Q: The target is bacterial acetyl-CoA carboxylase biotin carboxyl carrier protein: GHTVKSPMVGTFYRASNPGAKPFVEIGDTIKEGETICIVEAMKILNEIEADKSGTVTKILVDNGQAVEYGQPLYVIE

The starting antibody Fv, numbered sequentially along each chain, is: VH: QVQLKESGPGLVAPSQSLSITCTVSGFSGILKRMNWVRQPPEKGLEWLGMIRSNSRTDYNSALKSRLSITKDNSKSQVFLKMNSLQTDDTARYYCAMEENLRGFQYWGQGTLVTVSA VL: NIMMTQSPSSLAVSAGEKVTMSCKSSQSLLNSNFNINSLAWYQQKPGQSPKLLIYWASNRASGVPDRFTGSGSGTDFTLTINSVQTEDLAVYYCHQSFSGNTFGGGTKLEIK

This is the structural model for those sequences.
């Protein structure tokens, strides 16, 4: 499947705030351009968009974990 | 520059439905975090609901049963439908866009809807 | 549901005076993911649409003059105008976006 990768170094978040419903969950069908997570660095909040349409089959990073440039975040099929 | 403009019916009879269109210009792509807010004459702002990039909606719980928000990304439009109008639904209806969790940065001029027998 | 309470409901001051208005939420607006408060302030001049003044409790939106200062955290927030100008005649609304969206009832500012 296709992997959606982080465009930057930062901290990965699945939702806009604690306790909120995640942007996406395993099994969701998403379209290119839709927001799928936030990567935050130095008080800059970046809504990460899906680069391809498909169904989310895996979430590869835990909420609150550091990510690197190019690091896989989701698998879409 | 991003601009928002609401278009609505003006006058509506009680018990009928309201349909308002928000047209977004100066923007291309998937519409994100589009909100509807109303303001009765000489009263405060009341949030009605929002639609996200993935078309999930959130509604004001007091009004949820009467509201439907949809969008058409290809036309850069967001739609508000409200059922079972009464005279206290008379208000100016605004659409507003939020970016990056920074509040509603863009507002339309609003469209006045009067509900009168 | 988060309730938002603004006070006072209205006030009148002379140009050049300092104005402080309060906004209180029924629960904390602190987003611990980003260490921000999901609280914004809007200015609505007569006959106009609301205009964003402050986001995340204390950040001025683009083009907003330095005299507008937002402060506070958690449940208690303040908007201060430290030298009111005649063009500041407006109703000021606070707005929470932590859980759903709720506007306060507004504070009407008049210039004597």
């Amino acid at each position: 499947g296709h992997t959606v990768k982080s465009p930057m170094v930062g901290t990965f978040y699945r939702a806009s705030n604690p306790g909120a419903k995640p942007f996406v969950e395993i099994g969701d069908t998403i379209k290119e351009g839709e927001t799928i997570c936030i990567v935050e660095a130095m008080k800059i909040l970046n809504e990460i968009e899906a680069d391809k349409s498909g169904t989310v089959t895996k979430i590869l990073v835990d909420n609150g974990q550091a990510v690197e440039y190019g690091q896989p975040l989701y698998v879409i099929e | 520059q991003v601009q928002l403009k609401e278009s609505g019916p003006g006058l509506v009879a009680p018990s009928q439905s309201l349909s308002i269109t928000c047209t977004v210009s100066g923007f291309s792509g998937i519409l994100k975090r589009m909100n509807w807010v109303r303001q009765p004459p000489e009263k405060g702002l009341e949030w009605l609901g929002m639609i996200r990039s993935n078309s999930r909606t959130d509604y004001n719980s007091a009004l949820k049963s009467r509201l439907s928000i949809t969008k058409d990304n290809s036309k850069s439009q967001v739609f508000l439908k409200m059922n079972s109008l009464q005279t206290d639904d008379t208000a100016r209806y605004y659409c507003a866009m939020e970016e990056n969790l920074r509040g509603f940065q863009y507002w339309g001029q609003g469209t006045l809807v009067t509900v009168s027998a | 549901n988060i309730m938002m309470t603004q006070s006072p409901s209205s006030l009148a001051v002379s140009a050049g005076e300092k104005v402080t208005m309060s906004c209180k939420s029924s629960q904390s607006l602190l987003n611990s993911n980003f260490n921000i408060n999901s609280l914004a302030w809007y200015q609505q001049k007569p006959g106009q649409s609301p205009k964003l003044l402050i986001y995340w409790a204390s950040n001025r939106a683009s083009g907003v003059p330095d005299r507008f200062t937002g402060s506070g955290s958690g449940t208690d927030f303040t908007l201060t105008i430290n030298s009111v100008q005649t063009e500041d005649l407006a109703v000021y609304y606070c707005h929470q976006s932590f859980s759903g969206n709720t506007f306060g009832g507004g504070t009407k500012l008049e210039i004597k």

A: All structures and outcomes here are computed, and none is confirmed by experiment.

Q: The first round is VH Ser53Val + Asn100Ser + Leu101Met. Ser53, in CDR-H2, touches target Glu34 and hydrogen-bonds to Thr35's backbone. In CDR-H3, Asn100 grazes target Leu45 and Glu47, while Leu101 rests against Ser16 and Leu45. Claim: variant and starting baseline bind about equally. True or false?

A: False; predicted binding is far worse, with no reliable placement on the target. Valine lacks serine's hydrogen-bonding hydroxyl, which may matter, but any of these substitutions could be responsible.

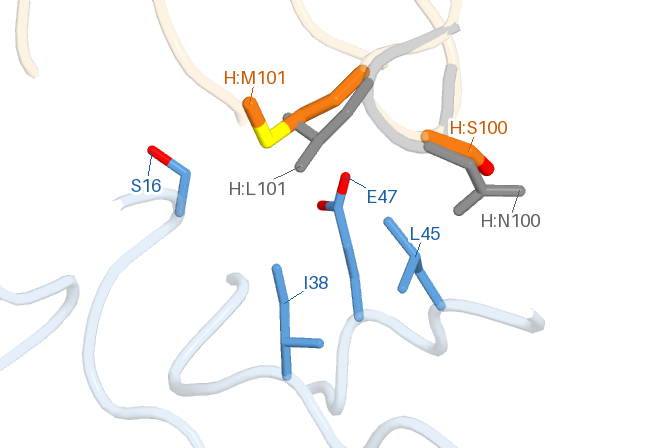
VH Leu101Met + Asn100Ser, overlaid on the earlier pose near target Ser16, Leu45 and Glu47, with old side chains gray, new ones orange and target residues blue. Dashes in these pictures mark polar contacts in a single prediction; only those that persist from model to model count as bonds in the text.

Q: Next is VH Asn54Asp + Asn100Phe + VL Phe34Ile. Asn54, in CDR-H2, brushes target Phe23 and Glu34. Phe34, in CDR-L1, lies against target Tyr13, Ile38, Glu40 and Leu45. Does this compromise binding?

A: Yes, severely in the prediction, and the docking becomes uncertain. Isoleucine may cover that largely hydrophobic patch less well than a ring, though the VH substitutions could also be responsible.

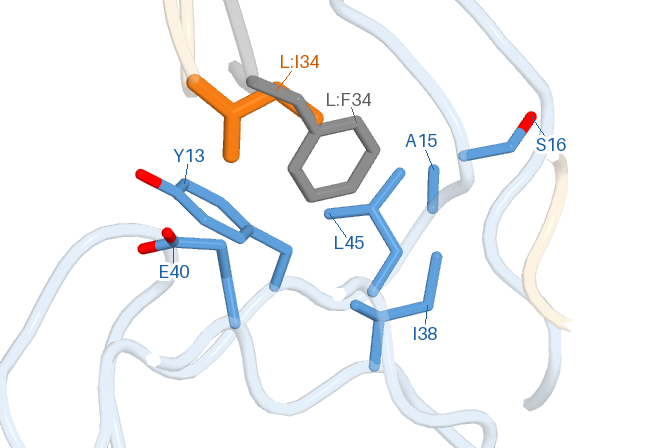
VL Phe34Ile with target Tyr13, Ile38, Glu40 and Leu45.

Q: With just VH Asn54Asp + Asn100His, at those lightly contacting positions, does binding go down?

A: Yes, predicted binding falls sharply, again without a dependable pose. Asp54 might be repelled by target Glu34, but Asn100 has changed in every round so far, so the cause remains open.

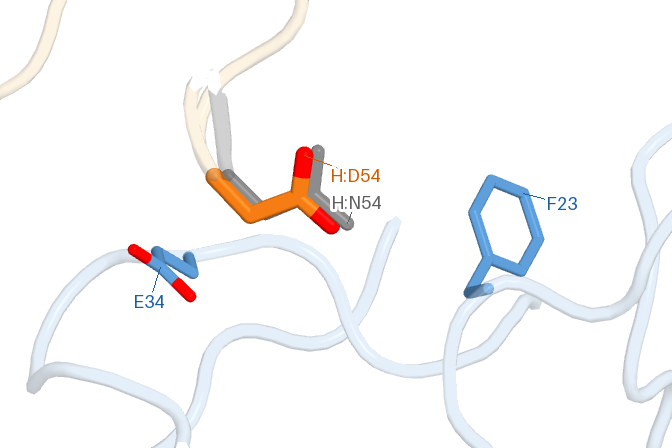
VH Asn54Asp, overlaid on the earlier pose beside target Phe23 and Glu34.

Q: Consider VH Arg33Asp + VL Asn35Trp. Arg33, in CDR-H1, forms a salt bridge with target Glu47; Asn35, in CDR-L1, skims target Lys43. Claim: variant and baseline bind about equally. True or false?

A: True, they are predicted to be about equal, and the baseline stays. Asp33 faces Glu47 with like charge, Trp35 only skims Lys43, and VH Lys32 and Ser53 lose some packing. The contacts don't explain this tolerance.

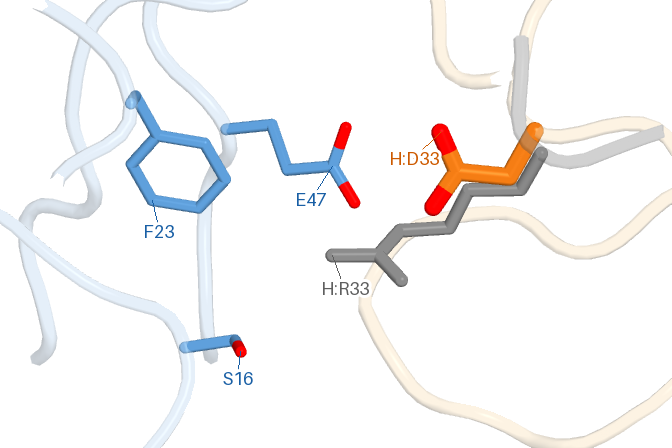
VH Arg33Asp with target Ser16, Phe23 and Glu47.

Q: Now VH Ile30Met + Leu101Ala + VL Phe98Leu. Ile30, in CDR-H1, sits against target Gly33, and Leu101 against Ser16 and Leu45. Phe98, in CDR-L3, meets target Asn17 through packing and a backbone hydrogen bond. Does this weaken binding?

A: Yes, it is predicted to be far weaker, with no trustworthy pose. Alanine may leave a gap beside Leu45, though its effect isn't isolated.

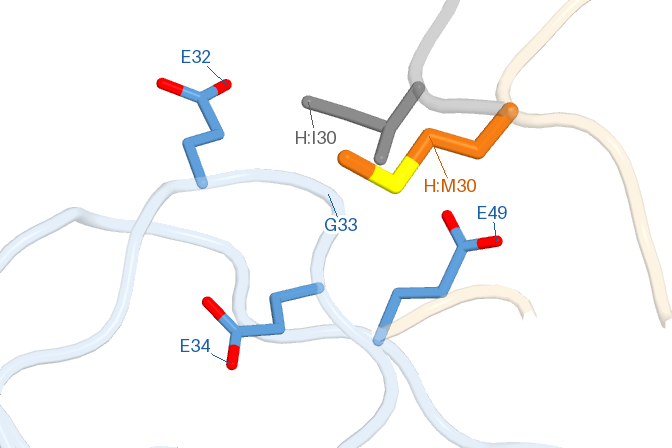
VH Ile30Met with target Gly33, Glu34 and Glu49.

Q: Take VL Asn31Asp + Asn35Tyr, both in CDR-L1. Asn31 hydrogen-bonds to target Ser16's backbone and leans on Asn17; Asn35 skims Lys43. Does binding drop?

A: Yes, predicted binding drops steeply, and the complex is poorly defined. Aspartate lacks asparagine's side-chain hydrogen-bond donor, a plausible cause since a bulky residue at position 35 was tolerated earlier.

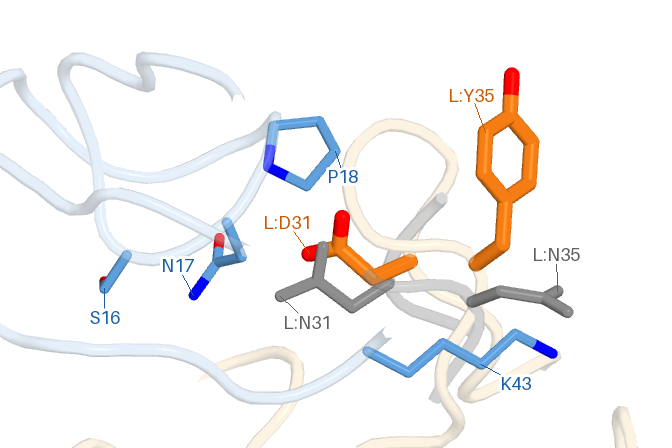
VL Asn31Asp + Asn35Tyr with target Ser16, Asn17 and Lys43.

Q: Next, VH Arg56Glu + Leu101Gly. Arg56, in CDR-H2, lies against target Lys21 despite their like charges and hydrogen-bonds to Pro22's backbone. Leu101 covers Ser16 and Leu45. Claim: binding matches the baseline. True or false?

A: False; modelled binding is far worse, without a credible pose. Glutamate should suit Lys21 electrostatically, but cannot donate that hydrogen bond. Glycine removes the leucine's packing and may loosen CDR-H3.

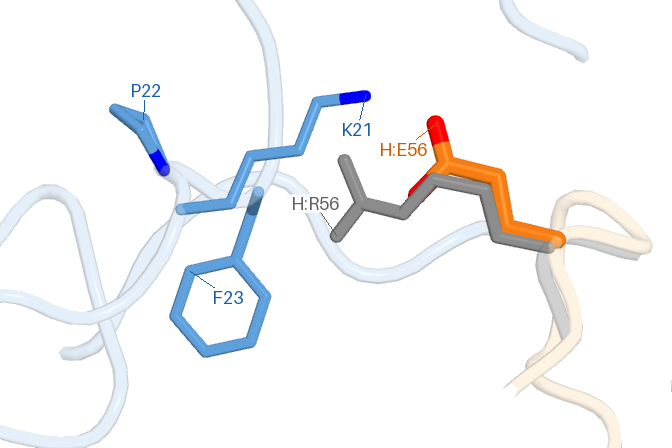
VH Arg56Glu, overlaid on the earlier pose near target Lys21, Pro22 and Phe23.

Q: What about VL Asn33Trp + Asn35Asp? Asn33, in CDR-L1, touches target Tyr13 and Pro18, with a backbone hydrogen bond to Tyr13. Asn35 skims Lys43. Does this compromise binding?

A: No, it is a large predicted improvement and becomes the baseline. Trp33 spreads across target Tyr13, Ala15, Ser16, Asn17, Pro18 and Asn63, while Asp35 makes a backbone hydrogen bond to Lys43. The broad indole probably buries more surface, and the acid complements the lysine. Together they seem to outweigh the lost bonds from VL position 33 to Tyr13 and VH Arg56 to Pro22.

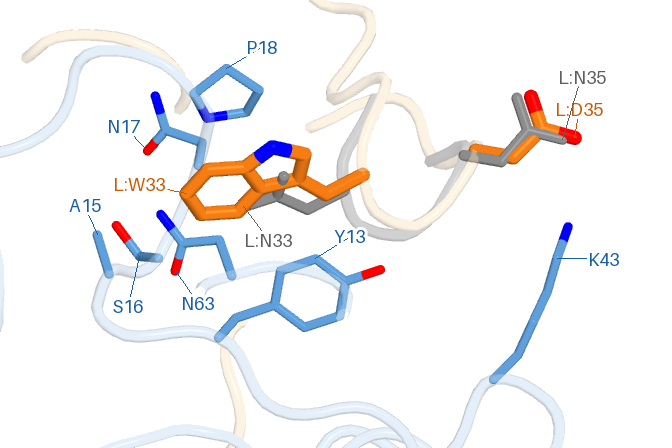
VL Asn33Trp + Asn35Asp with target Tyr13, Pro18, Lys43 and Asn63.

Q: Then comes VH Arg56Trp + VL Phe34His + Phe98Asn. These positions contact target Lys21, the Tyr13/Ile38/Glu40/Leu45 patch and Asn17, respectively. Does binding go down?

A: Yes, predicted binding goes down, so the baseline stays. Trp56 still meets Lys21. His34 hydrogen-bonds to Glu40 and, through the backbone, Lys43, but loses Ile38. Asn98 trades packing for a backbone bond to Asn17. The added hydrogen bonds may not repay the lost nonpolar contact.

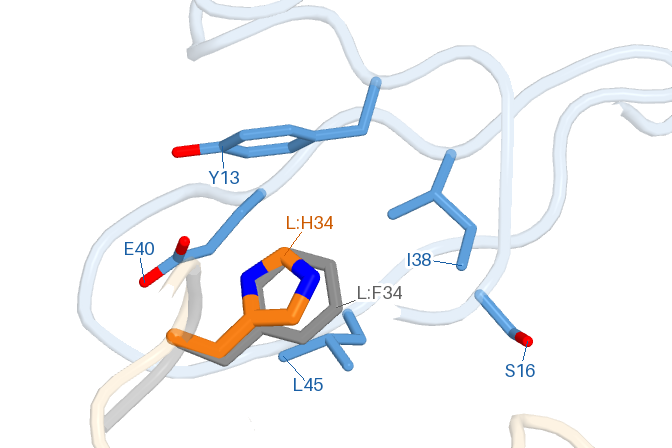
VL Phe34His with target Tyr13, Ile38, Glu40 and Leu45.

Q: Consider VL Leu30Tyr + Ser38Arg + Phe98Leu. Leu30 and Ser38, in CDR-L1, have no persistent target contact; Phe98 rests on Asn17. Claim: variant and baseline bind about equally. True or false?

A: True in the prediction, so none is kept. Tyr30 makes no lasting contact, Arg38 and VL Asn31 hydrogen-bond to target Asn17, and Leu98 adds a backbone bond while still touching it. Such bonds may merely replace ones to water.

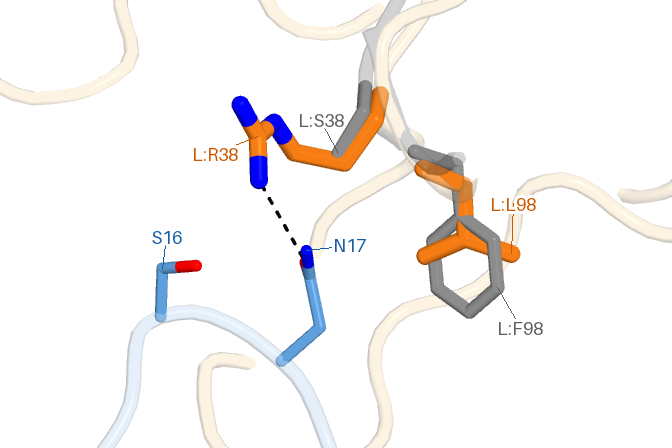
VL Phe98Leu + Ser38Arg with target Ser16 and Asn17.

Q: Now VH Met34Val + Glu98Asp + VL Phe98Leu. Met34, in CDR-H1, and Glu98, in CDR-H3, lack steady target contacts; Phe98 touches Asn17. Does this impair binding?

A: No, predicted binding improves, and all these substitutions join the baseline. Leu98 still touches Asn17, and neither VH position gains a contact, so contacts don't explain it. An effect on loop shape is possible.

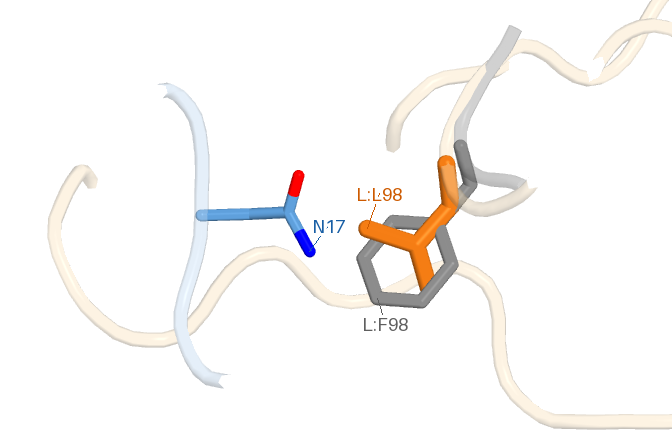
VL Phe98Leu beside target Asn17.

Q: Next is VH Arg102Asn + VL Asn31Phe + Ser32Gly. Arg102, in CDR-H3, brushes target Lys43 and Ile44. In CDR-L1, Asn31 bonds to Ser16's backbone and touches Asn17, while Ser32 grazes Pro18. Does binding fall?

A: Yes, predicted binding falls heavily, leaving no reliable pose. Like aspartate earlier, phenylalanine cannot donate Asn31's hydrogen bond, although neither round isolates that position.

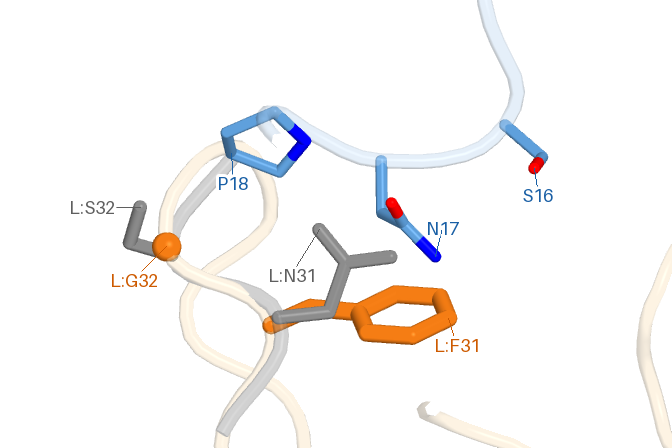
VL Asn31Phe + Ser32Gly with target Ser16, Asn17 and Pro18.

Q: Take VH Arg33His + Arg56Gln + VL Trp33His. Arg33 pairs with target Glu47, Arg56 touches Lys21 and here pairs with Asp28, and Trp33 covers the surface around Tyr13 and Pro18. Claim: binding matches the baseline. True or false?

A: False; it is predicted to be far worse. Both salt bridges go, with VH His33 hydrogen-bonding to Glu47 and Gln56 to Phe23's backbone. VL His33 makes a backbone bond to Tyr13 but loses Ala15, Ser16 and Asn63. The smaller ring is a likely contributor, especially as losing Arg33 was tolerated before.

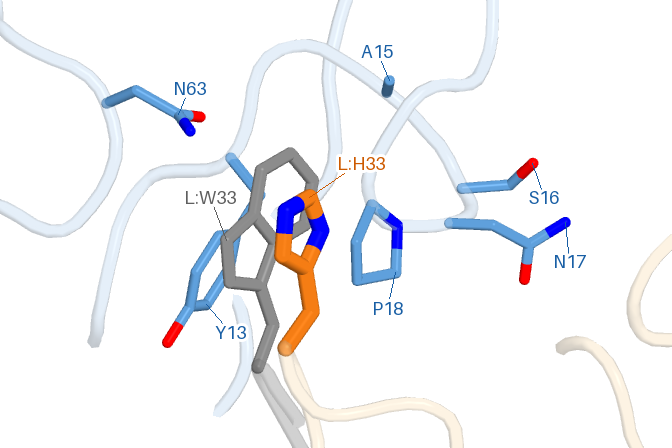
VL Trp33His with target Tyr13, Ala15, Pro18 and Asn63.

Q: What about VH Arg52His + Glu99Pro + VL Ser38Arg? These sit in CDR-H2, CDR-H3 and CDR-L1, and none steadily contacts the target. Does this compromise binding?

A: No, it is a predicted improvement and becomes the baseline. His52 makes no lasting contact, Pro99 grazes target Glu47, and Arg38 hydrogen-bonds to Asn17. VH Lys32 switches its salt bridge from Glu49 to Glu47, and VH Asn54 bonds to Phe23's backbone. Removing an acid near Glu47 or stiffening CDR-H3 may help; Arg38 brought no net gain in its earlier combination.

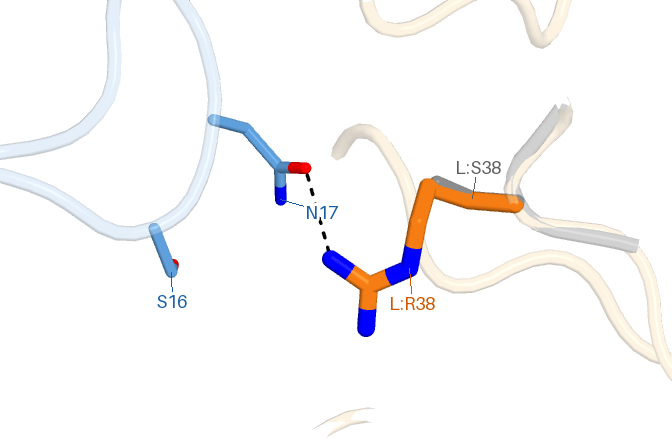
VL Ser38Arg with target Ser16 and Asn17.

Q: Now VH Pro99Leu + VL Trp33Asp. Pro99 grazes target Glu47; Trp33 covers Tyr13, Ala15, Asn17, Pro18 and Asn63. Does binding go down?

A: Yes, predicted binding drops greatly, and the baseline stays. Leu99 still grazes Glu47, but Asp33 keeps only Tyr13 and Pro18. Salt bridges from VH Lys32 to Glu49 and VL Asp35 to Lys43 apparently cannot compensate. As with histidine, lost coverage is the likely reason.

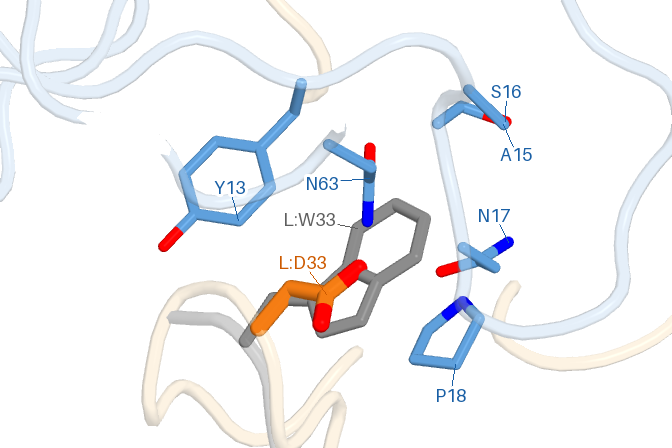
VL Trp33Asp with target Tyr13, Ala15, Pro18 and Asn63.

Q: Which design is best overall?

A: It carries VH Met34Val + Arg52His + Glu98Asp + Glu99Pro and VL Asn33Trp + Asn35Asp + Ser38Arg + Phe98Leu, and is predicted to bind far better than the start, with a confidently modelled interface.

Its sequence is: VH: QVQLKESGPGLVAPSQSLSITCTVSGFSGILKRVNWVRQPPEKGLEWLGMIHSNSRTDYNSALKSRLSITKDNSKSQVFLKMNSLQTDDTARYYCAMDPNLRGFQYWGQGTLVTVSA VL: NIMMTQSPSSLAVSAGEKVTMSCKSSQSLLNSWFDINRLAWYQQKPGQSPKLLIYWASNRASGVPDRFTGSGSGTDFTLTINSVQTEDLAVYYCHQSLSGNTFGGGTKLEIK

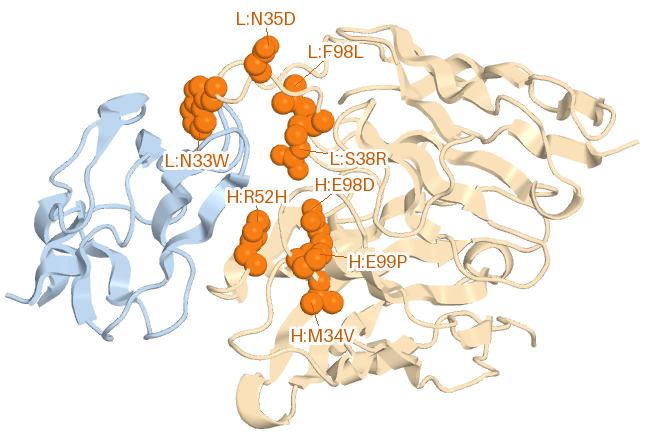
The final complex, with the target pale blue, the binder pale orange and side chains differing from the start as orange spheres.

Q: What does this target want from a binder?

A: The predictions favor broad aromatic coverage from CDR-L1: tryptophan at VL 33 over target Tyr13 and Pro18, and phenylalanine at VL 34 against Ile38 and Leu45. Around these, they favor VL Asn31 bonding to target Ser16's backbone, VL Asp35 near Lys43, and VH Leu101 against Leu45. VL Arg38 and Leu98 can engage target Asn17, and VH Lys32 and Arg33 complement Glu47, though Arg33 appears replaceable.

The predictions disfavor smaller polar residues at VL 33 or 34, losing the donor at VL 31, and combinations replacing VH Asn54, Arg56, Asn100 or Leu101. Because substitutions always came in groups, each preference is an inference, but preserving close packing looks more valuable than adding hydrogen bonds.